# A nanobody at the strands of a bacterial pantothenate kinase

Our target was a bacterial pantothenate kinase, possibly just one domain of it: MQVYNSETLANKNVLLSKDRRPPDKLEVLEDRIVVYSRDEILEIPINSMRAKALLDRLSYGGELTQEIYI

We began with this 123-residue nanobody: QVQLQESGGGLVQAGGSLRLSCAASGQTFSIKYVGWFRQAPGKEREFVALIHWDDGITYYADSVQGRFTISRDNAETTVYLQMNSLKPEDTAVYYCAAYGRGYRILIYKPDYWGQGTQVTVSS

Folding the sequences together gives this model.
């Protein structure tokens, strides 16, 4: 299980579509990604296209200016 | 249908500890998350903590992070809220809540509510 806090998500320009802010937390589990915010929890199946895009962004170690929205 | 019953509330001095219990019954196989909320007089009900029924992953409101711990007894359908370093501002009715299936869980719209248990923290 890998856990990403809000600061790390902000630095990687991973944002929520609803308010353009980083999530409070993101957890990568074996079968899904769980995204936490103040008013909702989103579960994204690990084999989905959205999960693939998120995992690619989270593993990238270079400079990131392009935003990715959840 | 799921029924939730809280217990363990009471009067405690500031700095003290208290453990609340939430017993779930009925169609508990349908539960995905269980959480705790609280409501002080004259205030809106606020989120406290959440736990995933199967995986045990947790999420806390900032106001209780580090002081409260949510947990689940795997042998029983009971969820606990361990409250440490209690403050007078923690005084409230505490509610257990349960959430069913779905990829999007609306924190302030659980599917089931308990009846509440009073916690009073004296100064």

Numbering runs sequentially along each chain, with no antibody scheme. All the structures and binding effects I describe were predictions from computer models, not measurements.

Let's look at the site. The nanobody's CDR3 loop ran along the target's acidic stretch from D39 to E43. Binder Y103, I105 and I107 made backbone-to-backbone hydrogen bonds with target E43, I41 and D39, respectively, much as neighboring strands do in a sheet. Binder R104 formed a salt bridge with target E40 and lay against L42.

From CDR1, K32 paired with target E43, while Y33 hydrogen-bonded to it and rested on target I41. In CDR2, L50 also met target I41, H52 and D55 engaged target R32, I57 covered target L29 and V34, and Y59 reached target D24, K25 and Y36.

Each candidate was built from, and compared with, the best design so far, which I'll call the parent sequence.

## Contacts around target I41

The first candidate combined Y33Q, I57Q and T58S, and computed binding went down sharply. No reliable pose emerged, so we could not read the new contacts. Glutamines replaced the ring on target I41 and the hydrophobic side chain on target L29 and V34, while T58 had only grazed target K25. Lost nonpolar contact is a plausible cause, but no single mutation could be blamed.

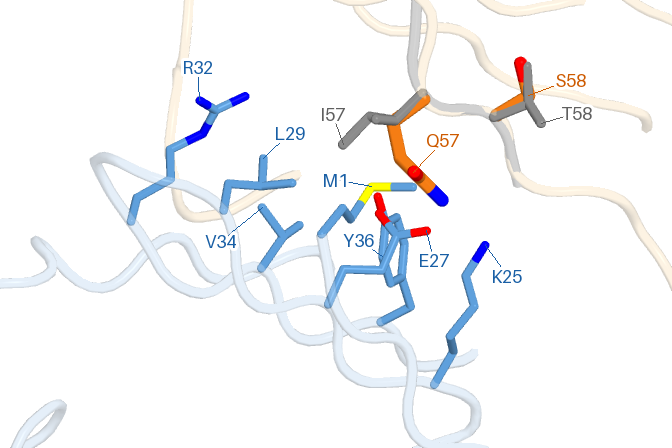
I57Q and T58S laid onto the earlier pose near target K25, L29 and V34, with old side chains gray, new ones orange and target residues blue. In every panel, a dashed line is a polar contact in that particular model; some don't hold up in repeat predictions, and the text doesn't count them.

Next came T58D with I107R, a large predicted loss, again without a dependable pose. I107 had nestled against target D39, E40 and I41. An arginine might seem a natural partner for those acids, but it may have fitted less well than a compact hydrophobic group. The new charge at binder position 58 could also have been responsible.

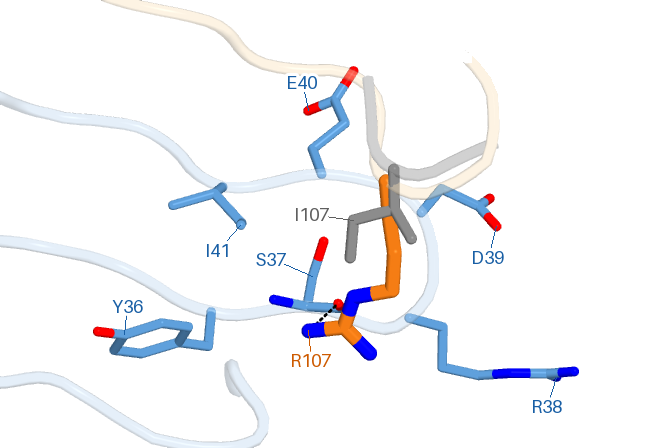
I107R beside target D39, E40 and I41.

## CDR3 along the target strand, with changes in CDR2

R104L left predicted binding about where it was. The salt bridge to target E40 disappeared, but the leucine lay against both E40 and L42, and binder L106 came to rest on E40. I infer that nonpolar contact could stand in for the charge pair. With nothing gained, the parent sequence kept its arginine.

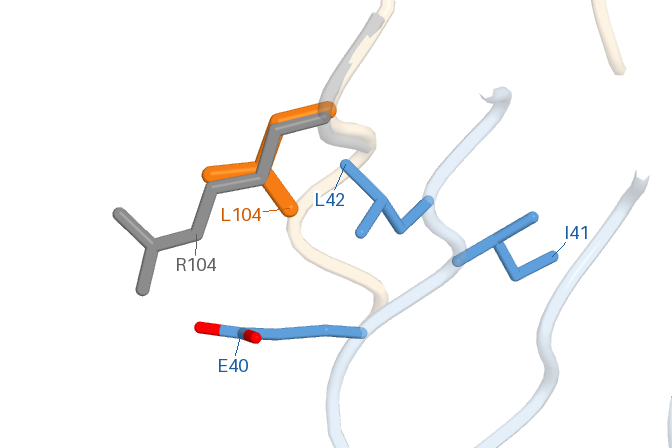
R104L with target E40, I41 and L42.

The pair T58V and R104Y was disfavored by the calculation. The tyrosine touched and hydrogen-bonded to target E40, but the salt bridge and the contact with target L42 were gone. V58 had no consistent partner, and binder I57 left target V34. New contacts from binder L106 and Y108 evidently did not compensate, though we could not divide the cost between the mutations.

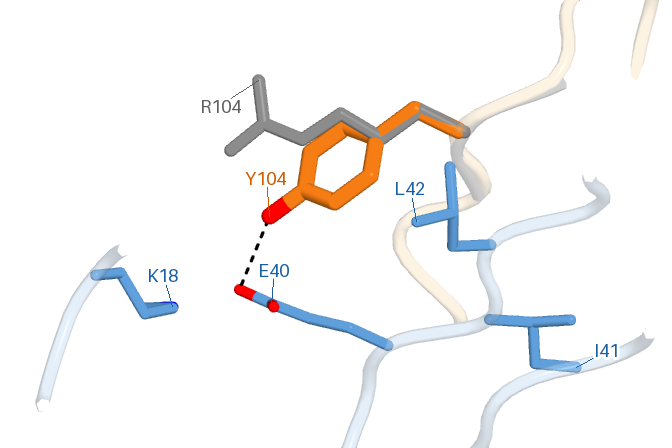
R104Y near target K18, E40 and L42.

R104G, on its own, was predicted to bind much worse. Glycine only brushed target I41, L42 and E43, and although binder I105 gained contact with I41, binder I57 again lost target V34. Compare that with leucine: both removed the charge, but glycine also removed the side chain covering target L42 and may have loosened the loop.

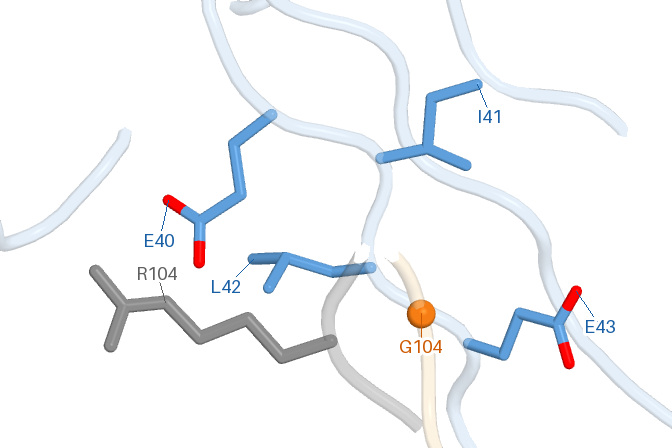
R104G opposite target E40, I41, L42 and E43.

Y59E, Y103I and Y108G together brought a large predicted loss, and the model could not settle on a pose. Y59 had hydrogen-bonded to target D24 and leaned on K25 and Y36, so a glutamate there risked repelling D24. Y103 had covered target E43 and P45, and Y108 had just skimmed target R38. Any of these changes could have contributed.

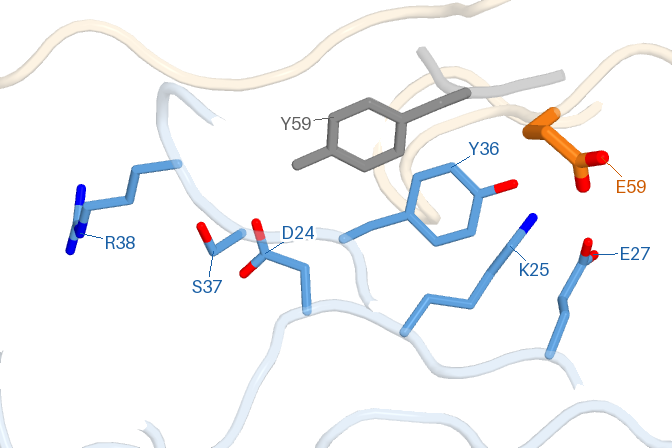
Y59E near target D24, K25 and Y36.

With Y103T, the calculation saw essentially no difference, and the mutation was not kept. Threonine gave up the ring's contacts with target E43 and P45 but preserved the backbone hydrogen bond to E43. That suggested the main chain was doing the important work here.

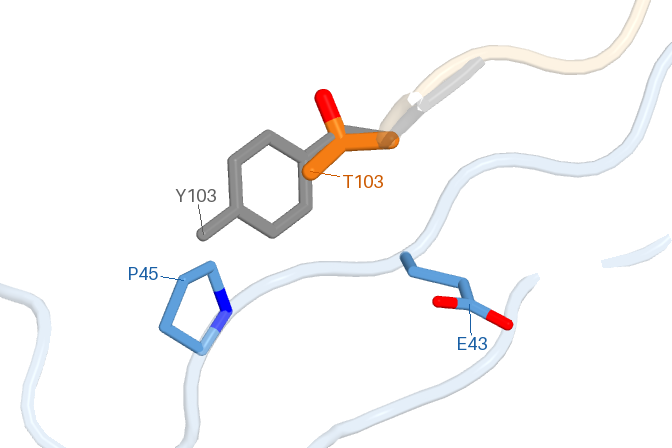
Y103T beside target E43 and P45.

## CDR2 and the target surface from E27 to I41

I57R together with Y103R gave a predicted gain. Where isoleucine had covered target L29 and V34, R57 lay against M1 and L29, formed a salt bridge with E27 and hydrogen-bonded to Y36, despite approaching the like charge of target R32. Arginine's hydrocarbon stem and charged tip seemed suited to this mixed surface. R103 retained the backbone bond to target E43 and the contact with P45. This candidate alone could not separate the mutations, and both entered the parent sequence.

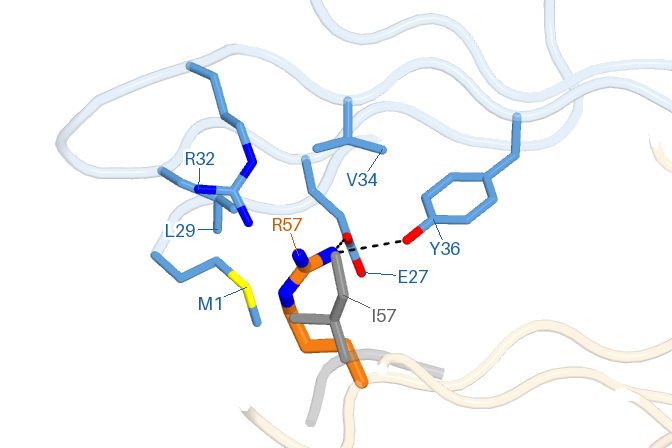
I57R among target M1, E27, L29, R32 and Y36.

Computed binding went up with L50V, which was also carried forward. Leucine had pressed against target I41, whereas the shorter valine hardly reached it, and binder Y59 picked up contact with target S37. Perhaps the smaller residue let its neighbors settle, but the contacts alone did not explain the gain.

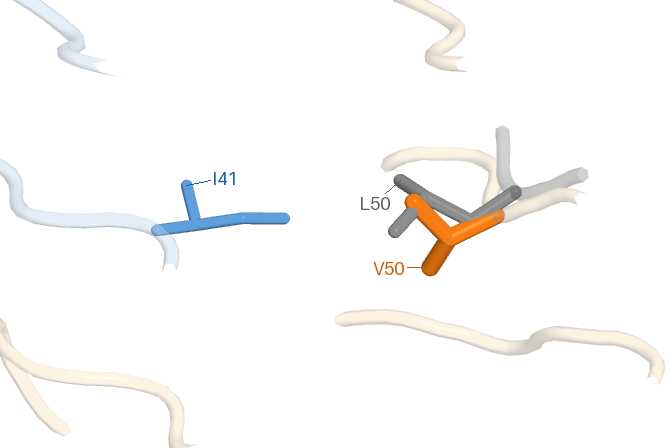
L50V next to target I41.

The combination of R57N, L106I and I107F was strongly disfavored by the calculation. N57 hydrogen-bonded to target E27 and Y36 but lacked arginine's contacts with M1 and L29. Position 106 stayed marginal. F107 kept the backbone bond to target D39 and extended its contacts to R38. Notice that touching more of the target did not ensure a better prediction, although the responsible mutation remained unclear.

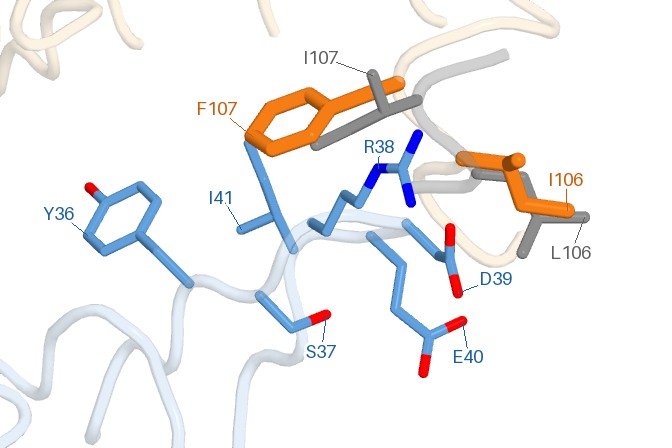
I107F and L106I along target R38, D39, E40 and I41.

V50L, R57N and R103G were, as a set, predicted to bind far worse. L50 regained target I41, N57 reached target E27, L29 and Y36 but not M1, and G103 held the backbone bond to E43 while losing P45. Around them, binder Y33 lost target I41, binder T58 and Y59 lost their hydrogen bonds to target K25 and D24, and binder D55 approached the similarly charged target D31. Both candidates carrying R57N had fared poorly, which cast suspicion on it without isolating it.

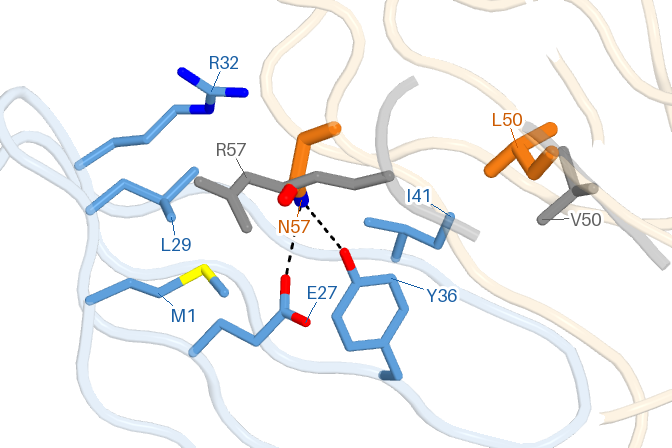
R57N and V50L with target E27, L29, Y36 and I41.

## The CDR3 strand pairing and its surroundings

Reverting with R103Y was neutral in the calculation, so R103 stayed. Tyrosine restored contact with target E43 while keeping P45 and the backbone bond. Since these side chains looked interchangeable, the earlier gain from the double mutation most likely came from I57R.

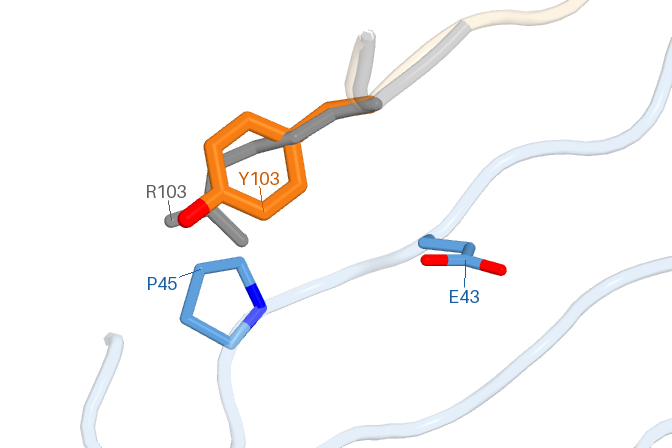
R103Y beside target E43 and P45.

D55E plus I107H produced a predicted loss. E55 maintained the salt bridge to target R32. H107 touched and hydrogen-bonded to target E40, but gave up isoleucine's backbone bond to D39 and its contacts with D39 and I41. The pose shifted, making some new contacts while breaking the links from binder K32, T58 and Y59 to target E43, K25 and D24. Disturbed strand pairing was a possible cause, though the longer acid at position 55 might also have mattered.

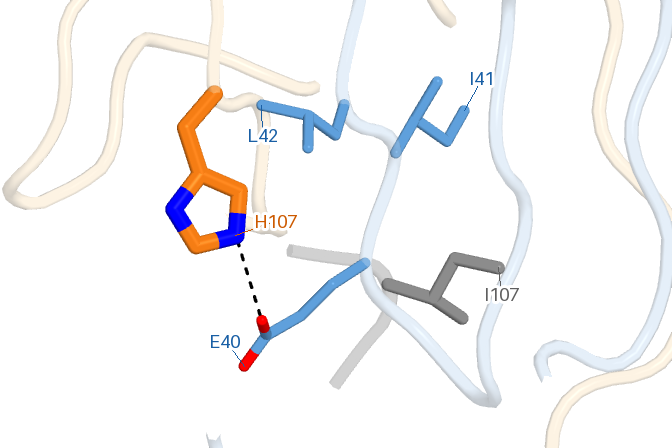
I107H near target E40, I41 and L42, with the old binder laid onto the new pose.

For R104W, computed binding fell steeply. Arginine had engaged target E40 and L42, but tryptophan made no lasting contact with the target. Taken with leucine, tyrosine and glycine, this suggested a preference for a flexible, nonaromatic side chain long enough to lie against L42.

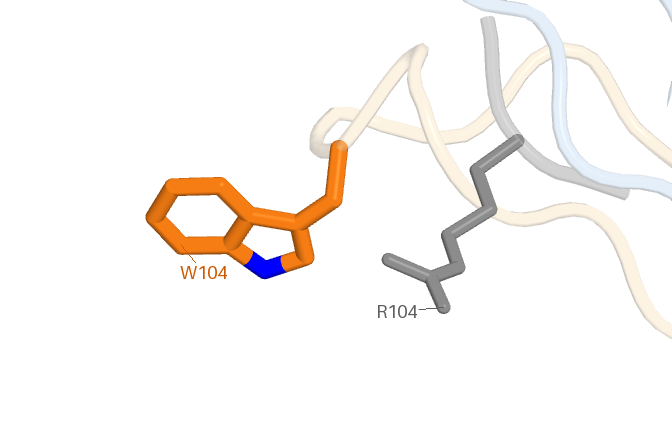
R104W with the old binder laid onto the new pose and no target residue close enough to draw.

The single mutation Y108V led to a large predicted loss. Tyrosine had only skirted target R38 and D39, and valine made no consistent contact. So small a change at the interface did not explain the result. The ring may have supported the shape of CDR3 itself.

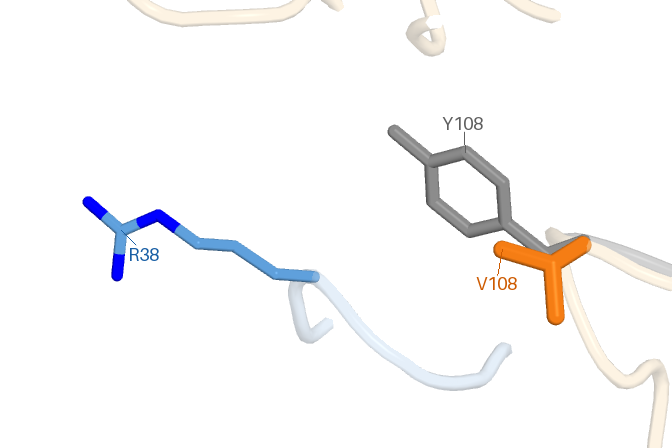
Y108V near target R38.

D55Q, G100L and R103G were jointly favored by the calculation, and all three were kept. Q55 gave up the salt bridge to target R32 and only grazed L29. L100, like the glycine before it, had no regular target partner. G103 lost target P45 but kept the backbone pairing with E43 and added further hydrogen bonding to it through its own backbone. Binder I105 now lay against target I41 and E43, while binder K32 lost its salt bridge to E43. CDR3 may have seated more closely, but no mutation could take sole credit, and R103G had also appeared in a strongly disfavored candidate.

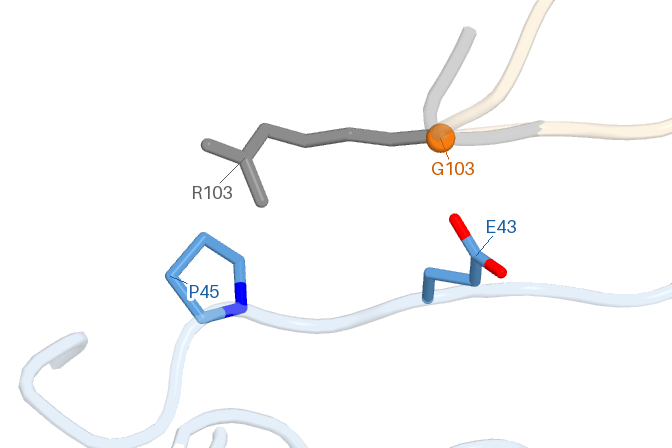
R103G beside target E43 and P45.

## The whole interface

That candidate was the best overall, with a confidently modelled interface and a large predicted gain over the start. It carried L50V, D55Q, I57R, G100L and Y103G: QVQLQESGGGLVQAGGSLRLSCAASGQTFSIKYVGWFRQAPGKEREFVAVIHWDQGRTYYADSVQGRFTISRDNAETTVYLQMNSLKPEDTAVYYCAAYLRGGRILIYKPDYWGQGTQVTVSS

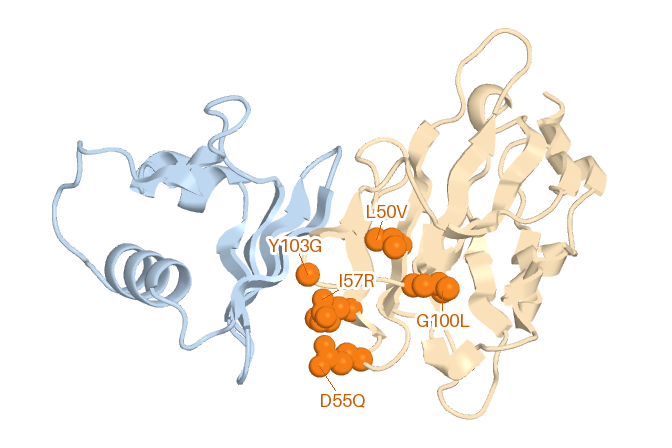
The final complex, with the target pale blue, the binder pale orange and side chains that differ from the start as orange spheres.

So what did the predictions favor against this target? At the center was backbone pairing from binder positions 103, 105 and 107 to target E43, I41 and D39, with isoleucines at 105 and 107 covering I41. Position 103 tolerated quite different side chains while that pairing held. Position 104 did best with arginine or leucine against target E40 and L42.

Around that core, the favored design kept Y33 on target I41 and E43, T58 bonded through its backbone to target K25, and Y59 against target D24, Y36 and S37, though none was tested alone. Position 50 preferred valine to leucine. Position 57 appeared to want a long side chain with a positive tip: in the final model, arginine lay on target L29, hydrogen-bonded to Y36 and paired with E43 rather than E27. The starting salt bridges from binder K32 and D55 were absent from that model.

The predictions argued most clearly against glycine or tryptophan at 104 and valine in place of Y108, however peripheral that tyrosine looked. They also counseled caution with asparagine at 57 and with any replacement of I107, although those changes were only ever seen alongside others.